Shaping a minibinder against a bacterial core-binding domain protein

The target is a bacterial protein containing a core-binding (CB) domain, and the binder is a helical miniprotein of 81 residues.

Target sequence: MVTKFKNHLAKTNLAKNTVTSYVWTVQYFLNHYGEVNKKNLLAYKGYLVENFKPQTVNLRLQGINKYLEFTKQEKLKVKFVKVQQKNFLENVISNADYKFLKTQLKADGYDEWYFIVWFMAATGARVSELLHIKAEHVQIGHLDLYSKGGKIRRLYIPKNLRTEAAKWLKK

Starting binder sequence: GKSLKELIEELENAKNFEEFEEVAEKVFDKIDEKADEMEDKKEKAKFKKKAESLKKIYEKIAPFQSPSLLYIIVQMLKLFL

Here is the predicted structure of the unmutated complex.
């Protein structure tokens, strides 16, 4: 049956490496799970989710679903996993959005938030690292951060931010 | 009920604006509950003022549904809490 499946795929427009991957996947499933049924297919999916990145999981599941089509068992097809790296939030601050927010904060009189947002964008610091910034660091223009393993990383505070923050801190 | 830490994690993992907005409402409700439980009048007033400013900022920018703006809001929440 797997040989017939390979020959079937070879007649399609699939890339040679894709055919090889699908055949390997089906052979792995049959060798380790044996019977093609819902229980075993879900167990295989669980194994894949636990051991591989979502893109690889879906590649392997596509191979399984192609085999199920070939054997006329479409009712047993397994749903793909959601691609986890596509959370709604972007962890990269858009320059246009940053400038908009900063302008709104200043206009509304939220000076503390205004400087916090500026520090985040200008230094690239994590939230936990921002908590370590003190008035003395603003005056000297940098601070040293200590990470696991004793590594030291220096954050520099740009001159314009340092100047404006120093004026605000005197108030 | 879920903790503020758990709710913040749900915000970070939201899959779309609708899900983000639902969790954000719970976050601000929980912040209000935390404020109401505070006994020191001075600290309560400072906490409420910061919480209100953050809520107003959120309400102003949320209609834009920007993943980048809302990411900044989550970072501000983490720093506040």
């Amino acid at each position: 049956m797997v040989t017939k499946f390979k020959n079937h795929l070879a007649k399609t427009n699939l890339a040679k490496n894709t055919v090889t991957s699908y055949v390997w996947t089906v052979q792995y499933f049959l060798n380790h799970y044996g019977e093609v049924n819902k229980k075993n297919l879900l167990a295989y999916k669980g194994y894949l989710v636990e051991n591989f990145k979502p893109q690889t999981v879906n590649l392997r599941l596509q191979g399984i679903n192609k085999y199920l089509e070939f054997t006329k068992q479409e009712k047993l097809k397994v749903k793909f996993v959601k691609v986890q790296q596509k959370n709604f939030l972007e962890n990269v601050i858009s320059n246009a959005d940053y400038k908009f927010l900063k302008t709104q904060l200043k206009a509304d009189g939220y000076d503390e938030w205004y400087f916090i947002v500026w520090f985040m964008a200008a230094t690239g610091a994590r939230v936990s690292e921002l908590l370590h910034i003190k008035a003395e660091h603003v005056q000297i223009g940098h601070l040293d951060l200590y990470s696991k393993g004793g590594k030291i990383r220096r954050l520099y505070i740009p001159k314009n931010l340092r100047t404006e923050a120093a004026k605000w801190l005197k108030k | 009920g879920k903790s503020l830490k758990e709710l913040i994690e749900e915000l970070e993992n939201a899959k779309n604006f609708e899900e983000f907005e639902e969790v954000a409402e719970k976050v601000f409700d929980k912040i209000d509950e935390k404020a109401d439980e505070m006994e020191d009048k001075k600290e309560k007033a400072k906490f409420k003022k910061k919480a209100e400013s953050l809520k107003k900022i959120y309400e102003k920018i949320a209609p834009f549904q920007s993943p980048s703006l809302l990411y900044i809001i989550v970072q501000m929440l983490k720093l506040f809490l």

The site begins with a target loop that includes Phe88, Leu89 and Ile93. It continues across a helical surface where hydrophobic residues such as Phe100, Leu101 and Trp113 lie among the acidic Asp97, Asp108 and Glu112. The binder meets the loop with its first two helices and the start of helix 4, and covers the helical surface with helices 3 and 4.

All structures and outcomes here are computed, and none has been measured in the lab. Each design makes one or two swaps in the baseline, meaning the best binder so far, and is compared with it. Swaps are always in the binder.

Design 1. Ile57Phe in helix 3 and Pro67Val in helix 4 are together predicted to weaken binding sharply. In the baseline, Ile57 rests against the target's Leu105, Tyr110 and Trp113, while Pro67 lies along target residues Phe88 to Glu90. The variant cannot be placed reliably on the target, so its contacts are unknown. A bulky ring may crowd the first patch, or losing proline may loosen the start of helix 4. Neither swap is kept.

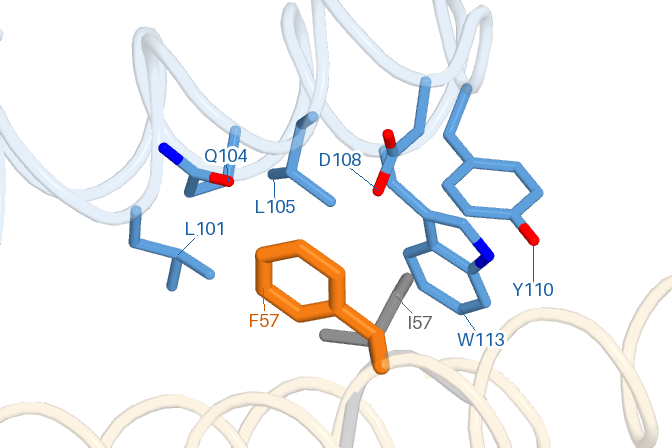
Ile57Phe laid onto the earlier pose near target Leu105, Tyr110 and Trp113, with the old side chain gray, the new one orange and target residues blue. In every panel, a dashed line is a polar contact in that particular model; only those that persist from model to model count as bonds in the text.

Design 2. With Gln75Trp and Met76Arg, both in helix 4, predicted affinity is lower. Gln75 lies against the target's Met120 and Val127, but the tryptophan finds no lasting partner. Arg76 keeps methionine's contact with target Trp113 and adds a salt bridge to Glu112, in a binder that now sits differently. These large side chains may not fit the original arrangement, and the pair is dropped.

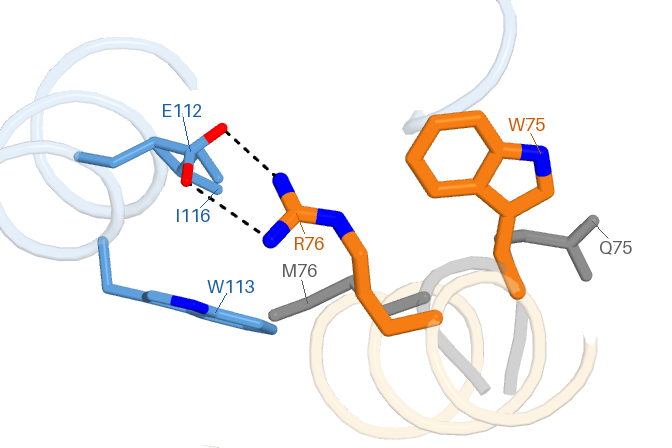
Met76Arg and Gln75Trp near target Glu112, Trp113 and Ile116, with the old binder laid onto the new pose.

Design 3. Leu69Asn with Leu70Ile, early in helix 4, underperforms in silico. Leu69 touches the target's Asp97, Phe100 and Leu101. Asparagine hydrogen-bonds to the Asp97 backbone but gives up Phe100, while Ile70 adds target Leu89 to the existing Phe88 contact. Elsewhere, binder Ala14 loses its backbone hydrogen bond to Phe88, and binder Pro63 meets target Asn58 and Gln62, outside the site. The interface seems to shift, though neither swap can be blamed alone, and the baseline stands.

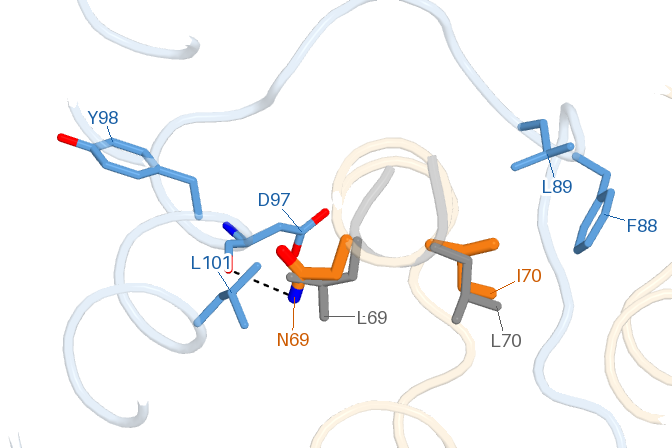
Leu69Asn and Leu70Ile near target Phe88, Leu89, Asp97 and Leu101, with the old binder laid onto the new pose.

Design 4. Ser53Glu, in helix 3, is predicted to be neutral. Serine touches the target's Tyr110 and hydrogen-bonds to Trp113. Glutamate does both and also leans on Trp113. Either side chain can accept a hydrogen bond from a tryptophan ring, which may make them interchangeable here. Ser53 stays.

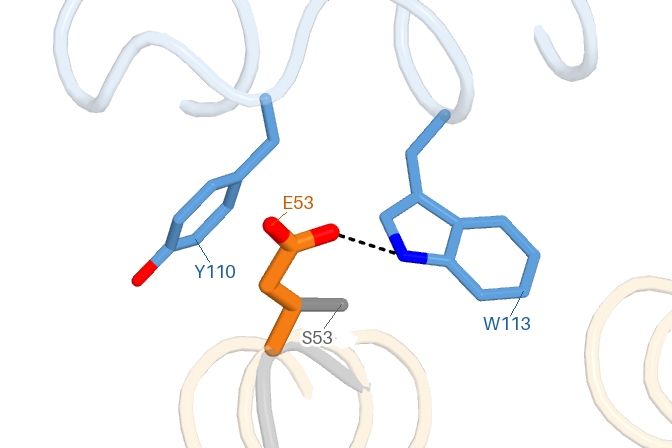
Ser53Glu beside target Tyr110 and Trp113, with the old binder laid onto the new pose.

Design 5. Lys50Arg and Phe64Lys, at opposite ends of the helix 3 contact surface, are predicted to strengthen binding. Arg50 preserves lysine's salt bridge to the target's Glu112 and also lies closely against that residue. Lys64 touches target Phe100 as phenylalanine does, presumably through its hydrocarbon stem. Binder Leu79 and Phe80 gain contact with target Trp113, while binder Leu69 loses Leu101. Added positive charge plausibly suits this acidic surface, but this design cannot divide the credit. Both swaps enter the baseline.

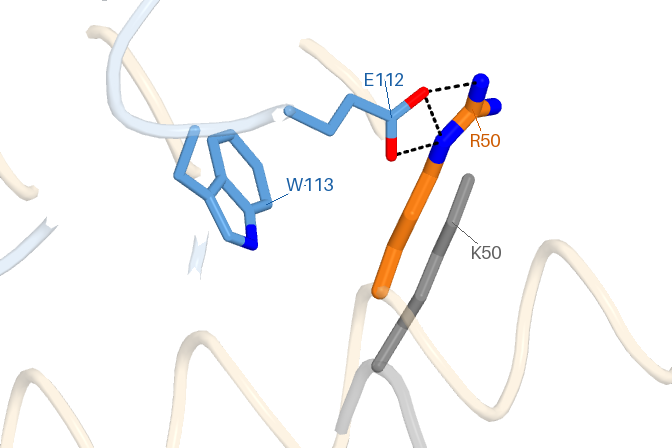
Lys50Arg beside target Glu112 and Trp113.

Design 6. Ser66Arg, in the loop before helix 4, leaves predicted affinity about the same. Serine's hydrogen bond to the target's Asp97 gives way to a salt bridge and close contact with the same residue. The new attraction may only repay the cost of pinning down a long, flexible side chain. The baseline keeps serine.

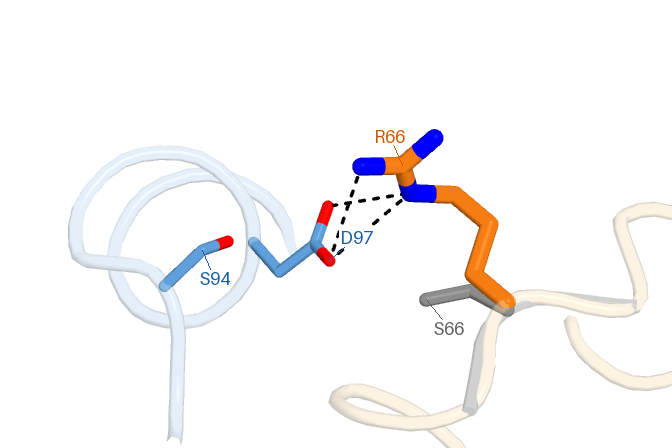
Ser66Arg near target Ser94 and Asp97.

Design 7. Met76Asn, in helix 4, is predicted to be deleterious. In this baseline, methionine reaches both Trp113 and Val117 on the target, whereas asparagine touches only Trp113. A short, polar side chain probably covers this hydrophobic patch less well, a reading that also fits the charged arginine in design 2. Met76 remains.

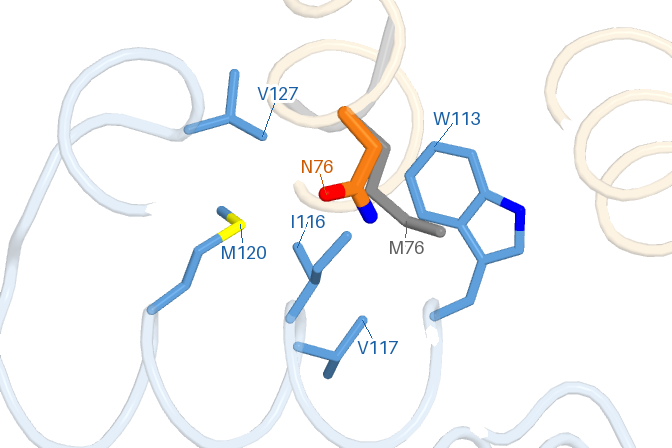
Met76Asn near target Trp113, Ile116 and Val117, with the old binder laid onto the new pose.

Design 8. Arg50Lys, which restores the original helix 3 residue while leaving Lys64 in place, lowers predicted affinity. The salt bridge to the target's Glu112 survives, but arginine's snug contact with it does not. Farther away, binder Ala14 and Ser68 lose their hydrogen bonds to the backbone of target Phe88 and Ser94, although binder Pro67 gains one to Glu90. This single swap shows that arginine contributes, perhaps because its broad, flat tip seats helix 3 more firmly. Arg50 is retained.

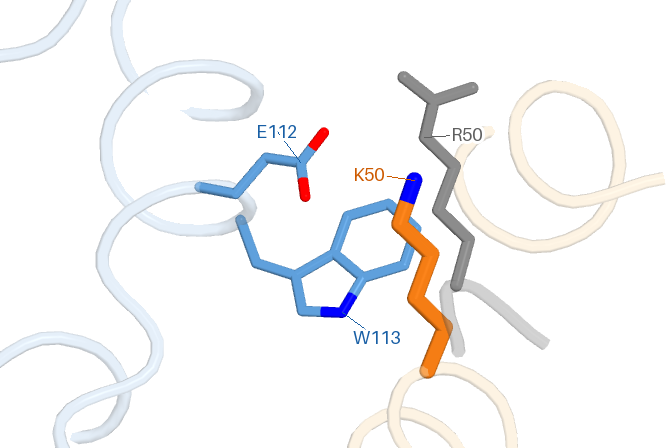
Arg50Lys next to target Glu112 and Trp113.

Design 9. Ile72Gln, in the middle of helix 4, outperforms the baseline in silico by a wide margin. Both side chains touch the target's Ile93 and Leu101, so the local contacts do not explain the gain. Other contacts do move. Binder Arg50 gains a backbone hydrogen bond with target Trp113, Lys56 reaches Tyr110, and Ile57 trades Trp113 for Gln104, while binder Pro67 and Tyr71 give up some loop contact. Glutamine is slimmer than isoleucine near the backbone and may let the helices settle differently. This becomes the baseline.

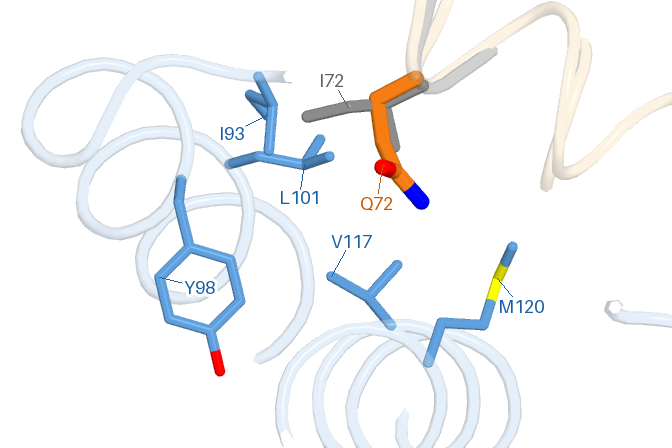
Ile72Gln among target Ile93, Tyr98, Leu101, Val117 and Met120.

Design 10. At the same position, Gln72Ser is predicted to weaken binding. Serine still touches the target's Ile93 but no longer reaches Leu101. Polarity alone is apparently not enough, and the side chain seems to need the length to span both residues. Gln72 stays.

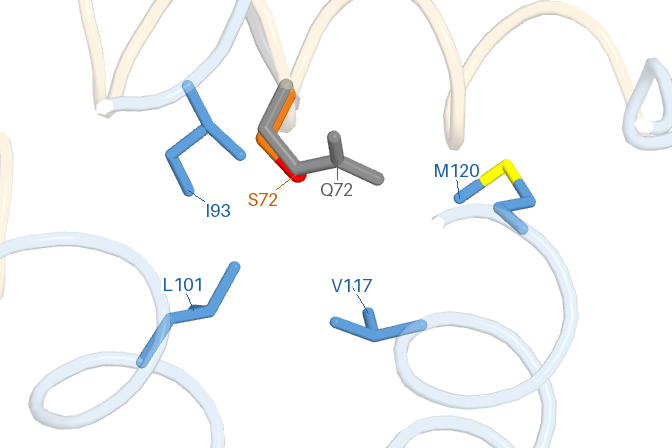
Gln72Ser near target Ile93 and Leu101.

Design 11. Predicted affinity falls with Lys64Glu in helix 3 and Leu70Glu in helix 4. Glu64 still meets the target's Phe100, but Glu70 only grazes Phe88, on which leucine rests. The backbone hydrogen bonds from binder Ala14 to Phe88 and from binder Pro67 to target Glu90 also disappear. Lost hydrophobic cover could be responsible, as could extra negative charge near an acidic site. Both swaps are discarded.

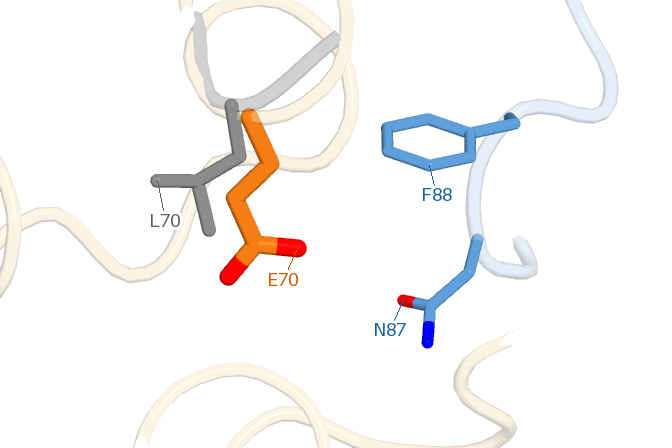
Leu70Glu by target Asn87 and Phe88, with the old binder laid onto the new pose.

Design 12. Glu12Lys, in helix 1, is predicted to make no real difference. Glutamate just brushes the target's Asn87 and Leu89, and lysine brushes only Leu89. A residue this peripheral probably has little influence even when its charge is reversed. Glu12 is left as it is.

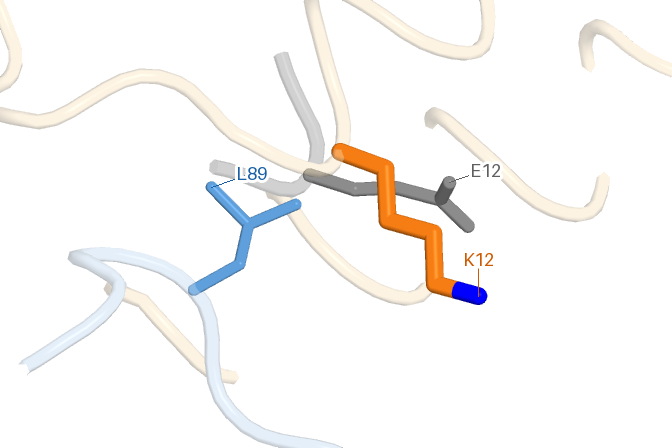
Glu12Lys near target Leu89.

Design 13. Leu79Phe and Phe80Asp, at the end of helix 4, are predicted to be strongly deleterious. Phe79 keeps leucine's contacts with the target's Trp113, Val127 and Leu131 and adds Ser128. Asp80 still touches Trp113 and now hydrogen-bonds to it, while binder Arg50 loses its close fit against Glu112. The likely costs are an aromatic ring replaced by a charge beside tryptophan, or crowding at position 79. Neither swap is carried forward.

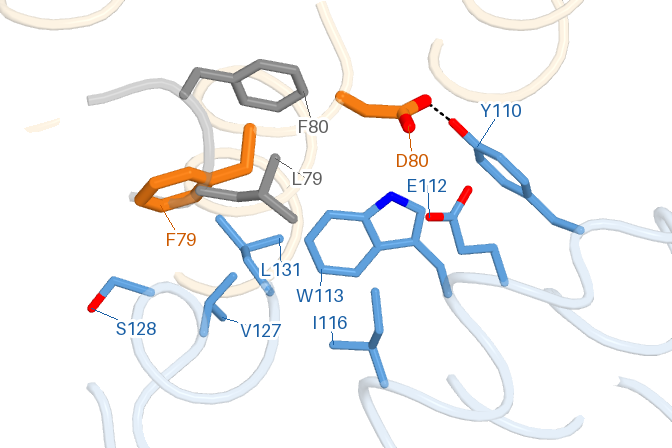
Leu79Phe and Phe80Asp near target Trp113, Val127, Ser128 and Leu131.

Design 14. With Gln72Tyr in helix 4, predicted affinity is much lower. Tyrosine keeps the target's Leu101 but leaves Ile93 for Tyr98 and Val117. The helix 3 changes seen in design 9 are partly undone: binder Arg50 loses its backbone hydrogen bond with Trp113, Lys56 loses Tyr110, and Ile57 returns to Trp113. The ring may be too bulky for the seating that glutamine allows, so the baseline holds.

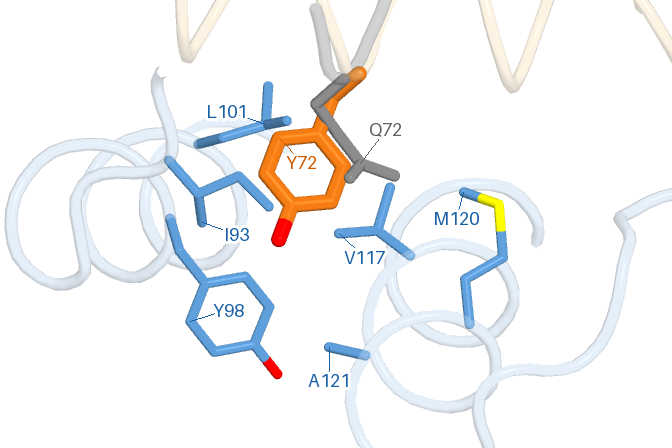
Gln72Tyr among target Ile93, Tyr98, Leu101 and Val117.

Design 15. Glu12Arg in helix 1 with Phe17Ile in helix 2 underperforms badly in silico. Arg12 makes only glancing contact with the target's Leu89. Ile17 keeps phenylalanine's contact with target Phe88 and adds Leu59, but binder Ala14 loses its backbone bond to Phe88 and binder Lys64 leaves Phe100. New contacts with target Leu14, Lys16 and Trp24 suggest a changed placement. Since lysine at position 12 is neutral, the lost aromatic ring is the likelier cause, though it is not tested alone. The pair is dropped.

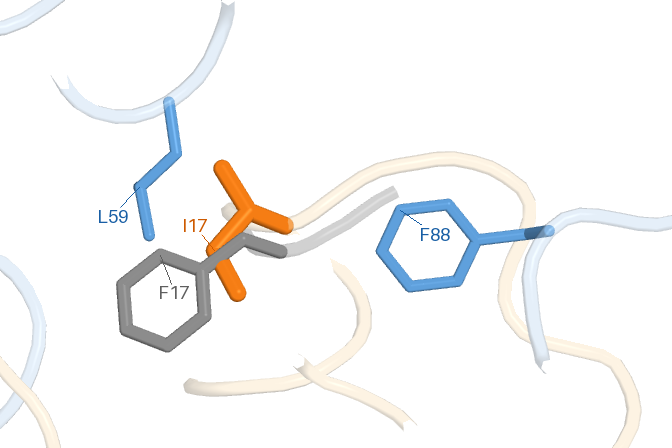
Phe17Ile near target Leu59 and Phe88, with the old binder laid onto the new pose.

The best binder overall is design 9, which carries Lys50Arg, Phe64Lys and Ile72Gln. Its predicted affinity is far higher than the starting binder's, and its interface is modelled with confidence.

Final binder sequence: GKSLKELIEELENAKNFEEFEEVAEKVFDKIDEKADEMEDKKEKAKFKKRAESLKKIYEKIAPKQSPSLLYQIVQMLKLFL

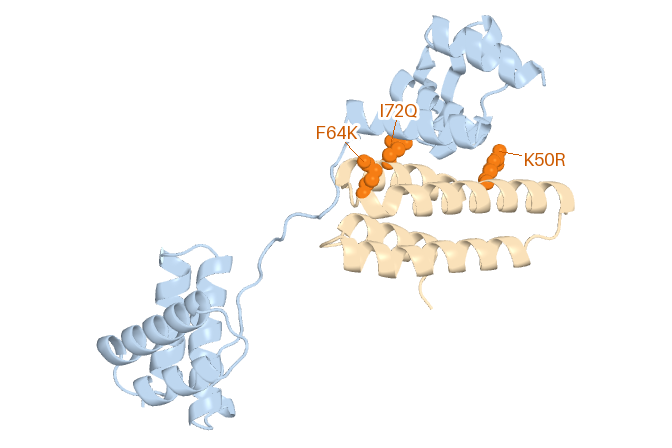
The final complex, with the target pale blue, the binder pale orange and the side chains that differ from the start as orange spheres.

For this target, the predictions favor glutamine at binder position 72, spanning the target's Ile93 and Leu101, over branched isoleucine, short serine or bulky tyrosine. They also favor arginine over lysine at position 50, against target Glu112, and methionine over asparagine at 76, against Trp113 and Val117. Lysine suits position 64, although its own contribution is never isolated. Positions 12, 53 and 66 accept the single charged swaps tried there without benefit.

The rest of the advice comes from paired swaps and is less certain. The predictions favor keeping binder Phe17, Pro67 and Leu70 around the target's Phe88, along with Ala14's backbone hydrogen bond to it. They likewise favor hydrophobic side chains on the target helices: binder Ile57 by Leu105 and Tyr110, Leu69 by Phe100, and Leu79 and Phe80 by Trp113. Avoid bulky rings at 57, 75 and 79, and avoid trading hydrophobic cover for polar or charged groups, even when the trade brings a new hydrogen bond or salt bridge.